The target is mitochondrial carrier homolog 2-like from Schistocerca: MSEKLDHLKWVNLGLRVGGAIILHPVEYAKVLIQIGYEPIKPYPTKTLFGKPALALPNVFQYVSYIKTIDGVSGCFRGISPRLSGIIVNGLVYSQTSTYLGGDKYLEECDESRLSEQERFSRLVNKLTIDITARTAGIIASQPLAVITYRMMAQFIGGEDKYSNIFSSIVEIYRENGIGGYFSGLIPRLLGELSAAILLATLEYAIKNFFAAENDKHRVVSSLASFFVSSLTHPFVVVSTCMAVVDSGLAAGRPPHMPLYTSWICCWSHLSRAKQLKRGSSLVFRYYTGPYSVPTNDSKNIEKTM

The starting design is a 68-residue minibinder: MSDEEAEFISEMIFKMMVGAYFKKDFEFLEFLIKIFRYFAKNLDGDNAKTLKKLADIIEKTMEELKKQ

Folding the sequences together gives this model.
Amino acid sequence: MSEKLDHLKWVNLGLRVGGAIILHPVEYAKVLIQIGYEPIKPYPTKTLFGKPALALPNVFQYVSYIKTIDGVSGCFRGISPRLSGIIVNGLVYSQTSTYLGGDKYLEECDESRLSEQERFSRLVNKLTIDITARTAGIIASQPLAVITYRMMAQFIGGEDKYSNIFSSIVEIYRENGIGGYFSGLIPRLLGELSAAILLATLEYAIKNFFAAENDKHRVVSSLASFFVSSLTHPFVVVSTCMAVVDSGLAAGRPPHMPLYTSWICCWSHLSRAKQLKRGSSLVFRYYTGPYSVPTNDSKNIEKTM
Amino acid sequence: MSDEEAEFISEMIFKMMVGAYFKKDFEFLEFLIKIFRYFAKNLDGDNAKTLKKLADIIEKTMEELKKQ
């Protein structure tokens, strides 16, 4: 039994790492969008029903833009610390969960034989262990997440301050001190923990109303996952911005990014600009912000420099 | 139905398709592809075209994986 649980944990970690490698170029483009970098000029288009609009490139066109500048290998900028972060998060989660006795809740149990009070008590216990283990994993992996975001953000300014994990550790300390390793931690915690709580609660409710073998159960579960992801996306945007702000990178300083003093300031500013949902859409992206002066006005920018 | 609602639903269905694909739940994925094609047949524009092409790739790749 314990040997089978260890195999399941390693298989799960391997699937997460493999998926992360395959989807890395897309995630890299999404991070740049979340930071607010839009190098490609909005173009005229029509919405689905013919209404005129200005479109921004979709995530896949953005990946193609990155490939054009840095080649195929450049689309994998930041992959080393990102994979390291996934592994550290998974291992710390597993160790914390095991220490708290979470393994007994991983075994399948016929919950139909339990009373309603016992089922609810089991949910609360599982969730408490899960939240504690997630918190530990997030805290342990946060320095690697900051390194990841700063390596990716270097694309914006054409810099190379963060070239590998070890030099990046030194550079963050030089720029922001010990606190820099945990830039963006609070919004990341709020987003990931609230999503975990919502999903666990919704799955419990769905299980009670639908038999597990029903295709409608899968549809409802998929819709719930999508809805929770949409609700918690602003925390991802704010966390990403806070990981990069006030670094030595051009991306973390004016004019690319205001100097936010706290994640609340970042949230408030993005909310007023209606940009809390940057990077949530893969395909339907439209220009809604103040007109930025893209590459067309590089001559004027040169004059002022 | 407004443009904003249609765009939200289109992307929701597509994300559900990607999720089902990586879970290797091909029965559910076939169901989602049918729903997507019903919804998308009247959609127009460059972004709708992109979603349709991505759905085609998912469907073809699913058929290849089912043979293994």
């Amino acid at each position: 039994m314990s040997e089978k649980l260890d195999h399941l944990k390693w298989v799960n970690l391997g699937l997460r790492v493999g998926g992360a490698i395959i989807l890395h170029p897309v995630e890299y483009a999404k991070v740049l969008i979340q930071i607010g970098y839009e190098p490609i000029k909005p173009y005229p288009t029509k919405t689905l029903f013919g209404k005129p609009a200005l479109a921004l490139p979709n995530v896949f066109q953005y990946v193609s833009y990155i490939k054009t500048i840095d080649g195929v290998s450049g689309c994998f900028r930041g992959i080393s610390p990102r994979l390291s972060g996934i592994i550290v998060n998974g291992l710390v989660y597993s160790q914390t969960s095991t220490y708290l006795g979470g393994d007994k809740y991983l075994e399948e149990c016929d919950e139909s034989r339990l009373s309603e009070q016992e089922r609810f008590s089991r949910l609360v216990n599982k969730l408490t262990i899960d939240i504690t283990a997630r918190t530990a994993g997030i805290i342990a992996s946060q320095p690697l997440a900051v390194i990841t975001y700063r390596m990716m953000a270097q694309f914006i300014g054409g810099e190379d301050k963060y070239s590998n994990i070890f030099s990046s550790i030194v550079e963050i300390y030089r720029e922001n001190g010990i606190g820099g390793y945990f830039s963006g931690l609070i919004p990341r915690l709020l987003g990931e923990l609230s999503a975990a709580i919502l999903l666990a609660t919704l799955e419990y409710a769905i299980k009670n109303f639908f038999a597990a073998e029903n295709d409608k159960h899968r549809v409802v579960s998929s819709l719930a996952s999508f809805f929770v992801s949409s609700l918690t996306h602003p925390f991802v945007v704010v966390s990403t911005c806070m990981a990069v702000v006030d670094s030595g990178l051009a991306a973390g300083r004016p004019p690319h990014m205001p100097l936010y003093t706290s994640w609340i300031c970042c949230w408030s500013h993005l909310s007023r600009a209606k940009q809390l949902k940057r990077g949530s859409s893969l395909v339907f992206r439209y220009y809604t912000g103040p007109y930025s002066v893209p590459t067309n006005d590089s001559k004027n920018i040169e004059k002022t420099m | 139905m407004s443009d904003e609602e249609a765009e939200f639903i289109s992307e929701m269905i597509f994300k559900m398709m990607v999720g089902a694909y990586f879970k290797k739940d091909f029965e559910f994925l076939e169901f989602l592809i049918k729903i997507f094609r019903y919804f998308a047949k009247n959609l127009d524009g460059d972004n709708a075209k992109t979603l349709k092409k991505l759905a085609d790739i998912i469907e073809k790749t699913m058929e290849e994986l089912k043979k293994q």

The target site includes a stretch from Thr45 to Lys51, a helix spanning Asp215 to Phe227, and a segment from Ser280 to Tyr286 that is mostly loop. All structures and outcomes here are computed predictions, not assay measurements. Each step mutates the incumbent, the best binder so far.

Where does the asparagine 47 to glutamate variant stand relative to the starting design?

Result: Behind it in predicted binding. Neither design settles into a reliable pose, so contacts cannot explain the difference. The start remains the incumbent.

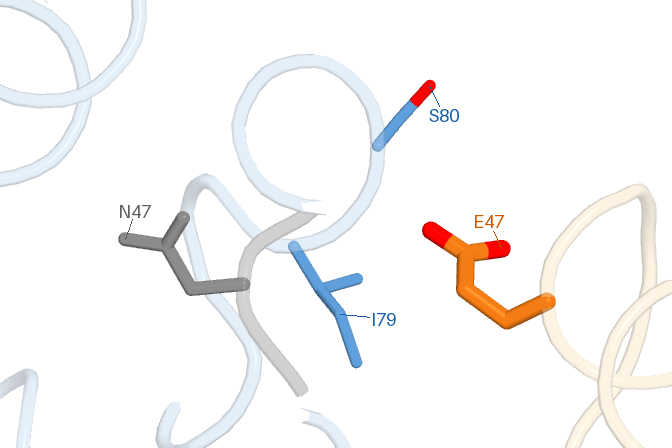
Asparagine 47 to glutamate, with the old binder overlaid on the new pose, the old side chain gray, the new orange, and target Ile79 and Ser80 blue. Here and below, any dashes link polar atoms that lie close in one sampled model; the text counts only contacts that most of the models share.

Which direction does affinity move with leucine 43 to phenylalanine?

Result: Sharply upward, in the prediction. The binder now has a credible pose, with Phe43, in a loop, resting against target Leu48 and Phe49. The broader aromatic side chain plausibly anchors it to this greasy target loop. Phe43 is carried forward.

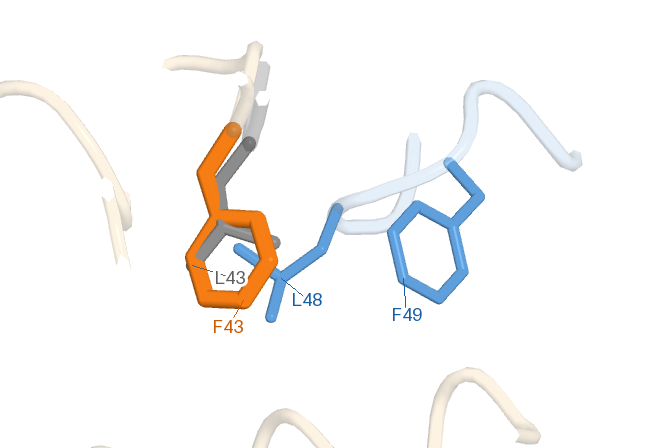
Leucine 43 to phenylalanine, with target Leu48 and Phe49.

Would passing over aspartate 3 to serine plus methionine 12 to leucine mean missing a better binder?

Result: No, predicted binding declines steeply. In the incumbent's first helix, Asp3 hydrogen-bonds to target Thr47 and the Phe49 backbone, while Met12 lies against target Leu223, Phe226 and Phe227. The variant cannot be placed reliably and is discarded. Either shorter side chain might fail to reach its partners.

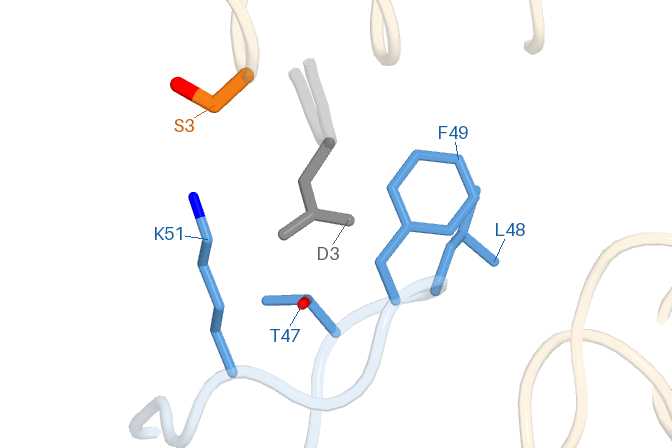
Aspartate 3 to serine, overlaid on the earlier pose, with target Thr47, Leu48 and Phe49.

Does aspartate 3 to glutamate, together with phenylalanine 28 to leucine, improve affinity?

Result: Yes, predicted affinity improves. Glu3 keeps aspartate's contacts and adds a hydrogen bond to the target's Leu48 backbone, perhaps through its longer reach. In the second helix, Phe28 touches target Arg218, Val219 and Ser222, whereas Leu28 meets only Val219. Binder Glu11 loses its bond to the target's Phe284 backbone. Both mutations are kept, though neither can be credited alone.

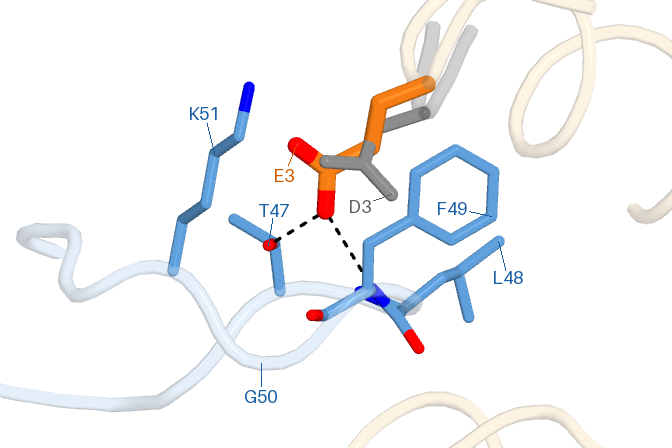
Aspartate 3 to glutamate, with target Thr47, Leu48 and Phe49.

Is binding enhanced by threonine 50 to isoleucine plus leucine 51 to methionine?

Result: No, modelled binding is greatly diminished. In the third helix, Thr50 only grazes target Asn58 and Val283, while Ile50 leans on target Phe60 and Gln61. Met51, like leucine, touches target Val283 and Phe284. The binder moves, and its Glu3 loses hydrogen bonds to target Thr47 and Phe49, which new contacts around target Tyr286 apparently cannot offset. The incumbent stays.

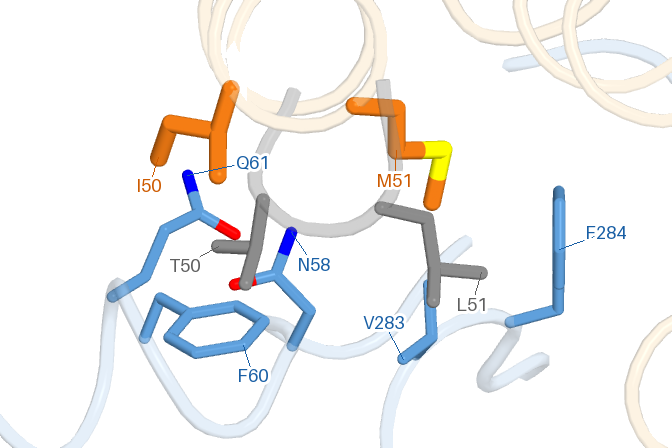
Threonine 50 to isoleucine and leucine 51 to methionine, overlaid in the new pose, with target Phe60, Gln61, Val283 and Phe284.

Where does leucine 51 to methionine alone stand relative to the incumbent?

Result: Far behind in predicted binding, so Leu51 stays. Met51 keeps target Phe284 but loses Val283, and binder Asn47 also loses that valine. Branched leucine seems to fit this patch better than flexible methionine. This mutation could account for the previous step's decline, leaving the effect of Ile50 unknown.

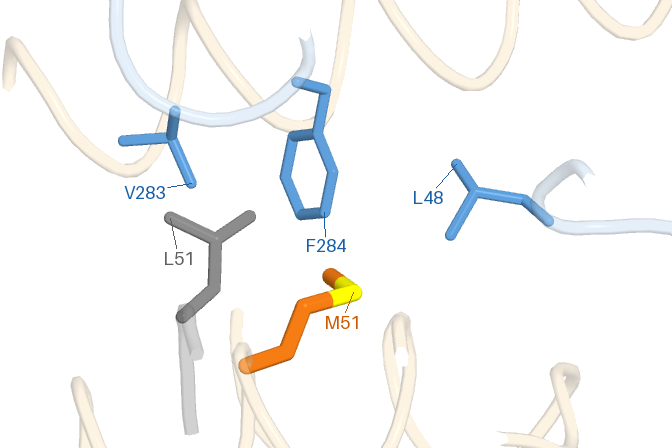
Leucine 51 to methionine, with target Leu48, Val283 and Phe284.

Which way does affinity move with leucine 28 to tyrosine plus phenylalanine 31 to glutamine?

Result: Steeply downward, as computed. Both original side chains touch target Val219. Tyr28 retains it, reaches target Arg218 and hydrogen-bonds to target Ser222, while Gln31 meets target Lys216 instead. The binder repositions, and its Glu3 again loses bonds to target Thr47 and Phe49. Reduced hydrophobic cover for the valine may contribute, but the mutations are not separated. Neither is kept.

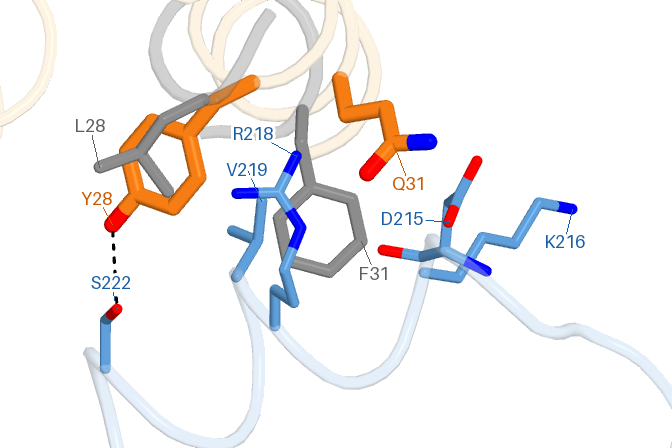
Leucine 28 to tyrosine and phenylalanine 31 to glutamine, overlaid in the new pose, with target Lys216, Arg218, Val219 and Ser222.

Would passing over phenylalanine 22 to methionine mean missing a better binder?

Result: No, it is predicted to bind about the same. Either side chain reaches from the first helix to target Leu23, suggesting that this hydrophobic contact needs no ring. Phe22 stays.

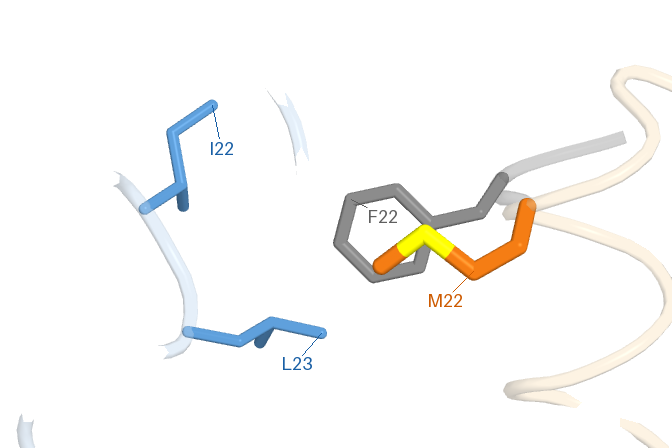
Phenylalanine 22 to methionine, with target Ile22 and Leu23.

Does phenylalanine 43 to tyrosine, together with asparagine 47 to tyrosine, improve affinity?

Result: No, predicted affinity is roughly steady. Tyr43 preserves the contacts with target Leu48 and Phe49. In the third helix, Tyr47 keeps asparagine's partners, target Val283 and Phe284, and adds Thr45, Thr47, Leu48 and Tyr286. However, binder Asp44 loses its backbone hydrogen bond with target Leu48, and binder Leu51 leaves target Val283. Gains and losses may cancel, and the incumbent stands.

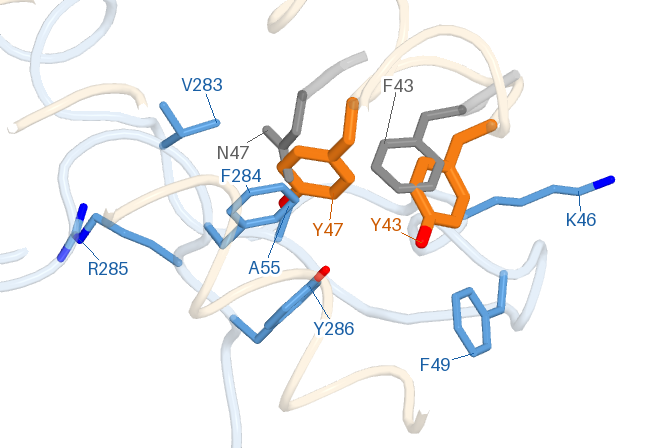
Phenylalanine 43 to tyrosine and asparagine 47 to tyrosine, with target Phe49, Val283, Phe284 and Tyr286.

Is binding enhanced by asparagine 47 to glutamate in the present incumbent?

Result: No, expected binding is much diminished. Glu47 gives up target Val283 and Phe284 for a hydrogen bond to target Thr45, and the binder shifts, detaching its Glu3 from target Thr47. Since neutral tyrosine appears tolerated, charge beside the hydrophobic patch is a likelier problem than size. Asn47 stays.

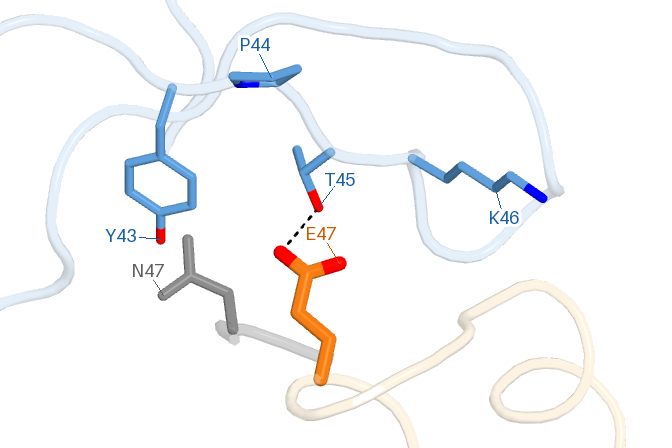
Asparagine 47 to glutamate, overlaid in the new pose, with target Tyr43, Pro44, Thr45 and Lys46.

Where does phenylalanine 14 to leucine stand relative to the incumbent?

Result: Ahead in predicted binding, and it is carried forward. Both side chains contact target Leu282 from the first helix. Binder Glu11 regains its bond to the target's Phe284 backbone, and binder Thr50 settles against target Val283. The smaller leucine may let that target loop sit closer.

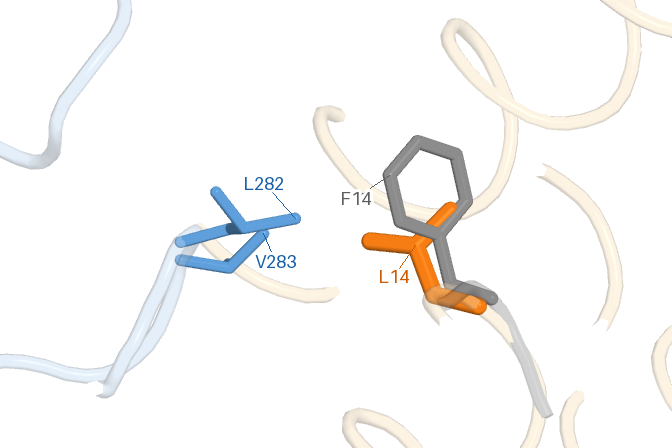
Phenylalanine 14 to leucine, with target Leu282 and Val283.

Which direction does affinity move with leucine 28 to valine?

Result: Hardly anywhere, in the prediction. Val28 keeps the contact with target Val219 and adds target Arg218. Either aliphatic side chain seems adequate, and Leu28 stays.

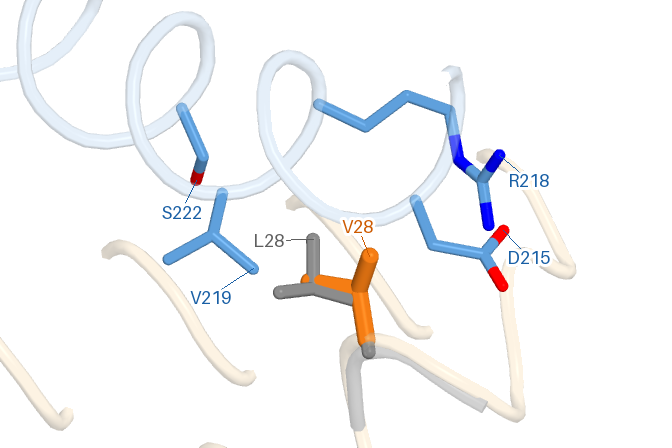
Leucine 28 to valine, with target Arg218 and Val219.

Would passing over glutamate 7 to leucine plus glutamate 11 to leucine mean missing a better binder?

Result: No, computed binding falls sharply. In the incumbent's first helix, Glu7 hydrogen-bonds to target Tyr286, and Glu11 to the backbone of target Leu282, Val283 and Phe284. Leucine side chains cannot form these bonds, which may explain why the variant has no dependable pose. Both glutamates stay.

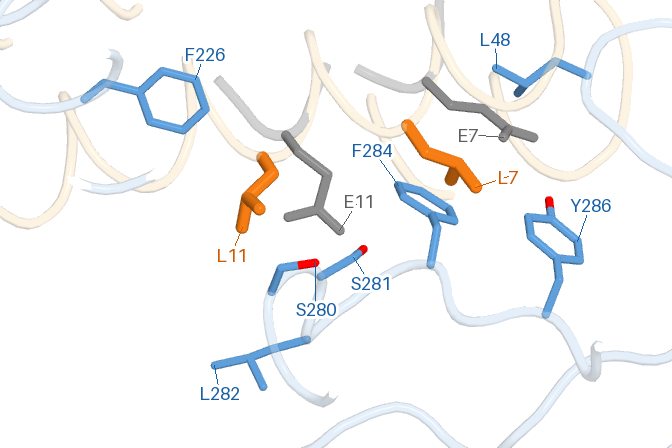
Glutamate 7 to leucine and glutamate 11 to leucine, with target Leu282, Phe284 and Tyr286.

Does glutamate 11 to leucine alone improve affinity?

Result: No, predicted affinity drops heavily. Leu11 still touches target Ser281 and Phe284 and adds Phe226, but the backbone bonds vanish. Binder Lys15 also loses target Ser280 and Leu282. Extra hydrophobic contact seems a poor substitute for this polar anchor. Glu11 stays, and Glu7's separate importance remains untested.

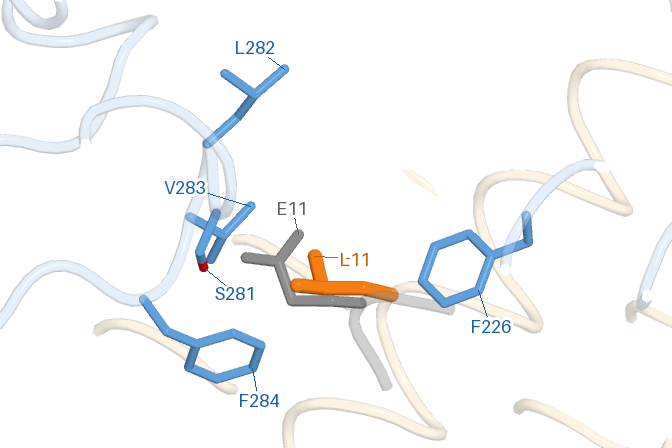
Glutamate 11 to leucine, with target Phe226 and Ser281 through Phe284.

The best design, predicted to bind far better than the start, combines aspartate 3 to glutamate, phenylalanine 14 to leucine, phenylalanine 28 to leucine and leucine 43 to phenylalanine: MSEEEAEFISEMILKMMVGAYFKKDFELLEFLIKIFRYFAKNFDGDNAKTLKKLADIIEKTMEELKKQ

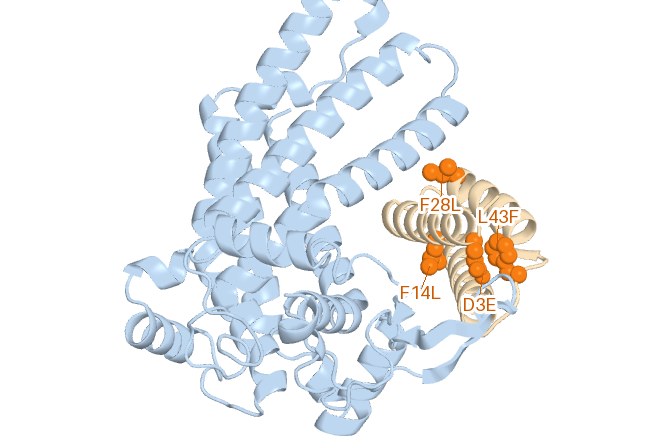
The final complex, with the target pale blue, the binder pale orange and the mutated side chains as orange spheres.

The predictions favor a binder that holds two target loops through both hydrophobic contact and hydrogen bonds to their backbones. At target Leu48 and Phe49, that means an aromatic residue at binder position 43 and probably an acidic one at 3. At target Leu282 to Phe284, it means glutamate at 11, leucines at 14 and 51, and a neutral residue at 47. Hydrophobic binder residues at 12, 28 and 31 cover the target helix from Val219 to Phe227, though their individual contributions are less certain. Position 28 accepts leucine or valine, and 22 accepts phenylalanine or methionine.

The predictions disfavor glutamate at 47, methionine at 51, and trading Glu11's hydrogen bonds for greasy surface. They also suggest that a new contact is worth little when it displaces an existing anchor.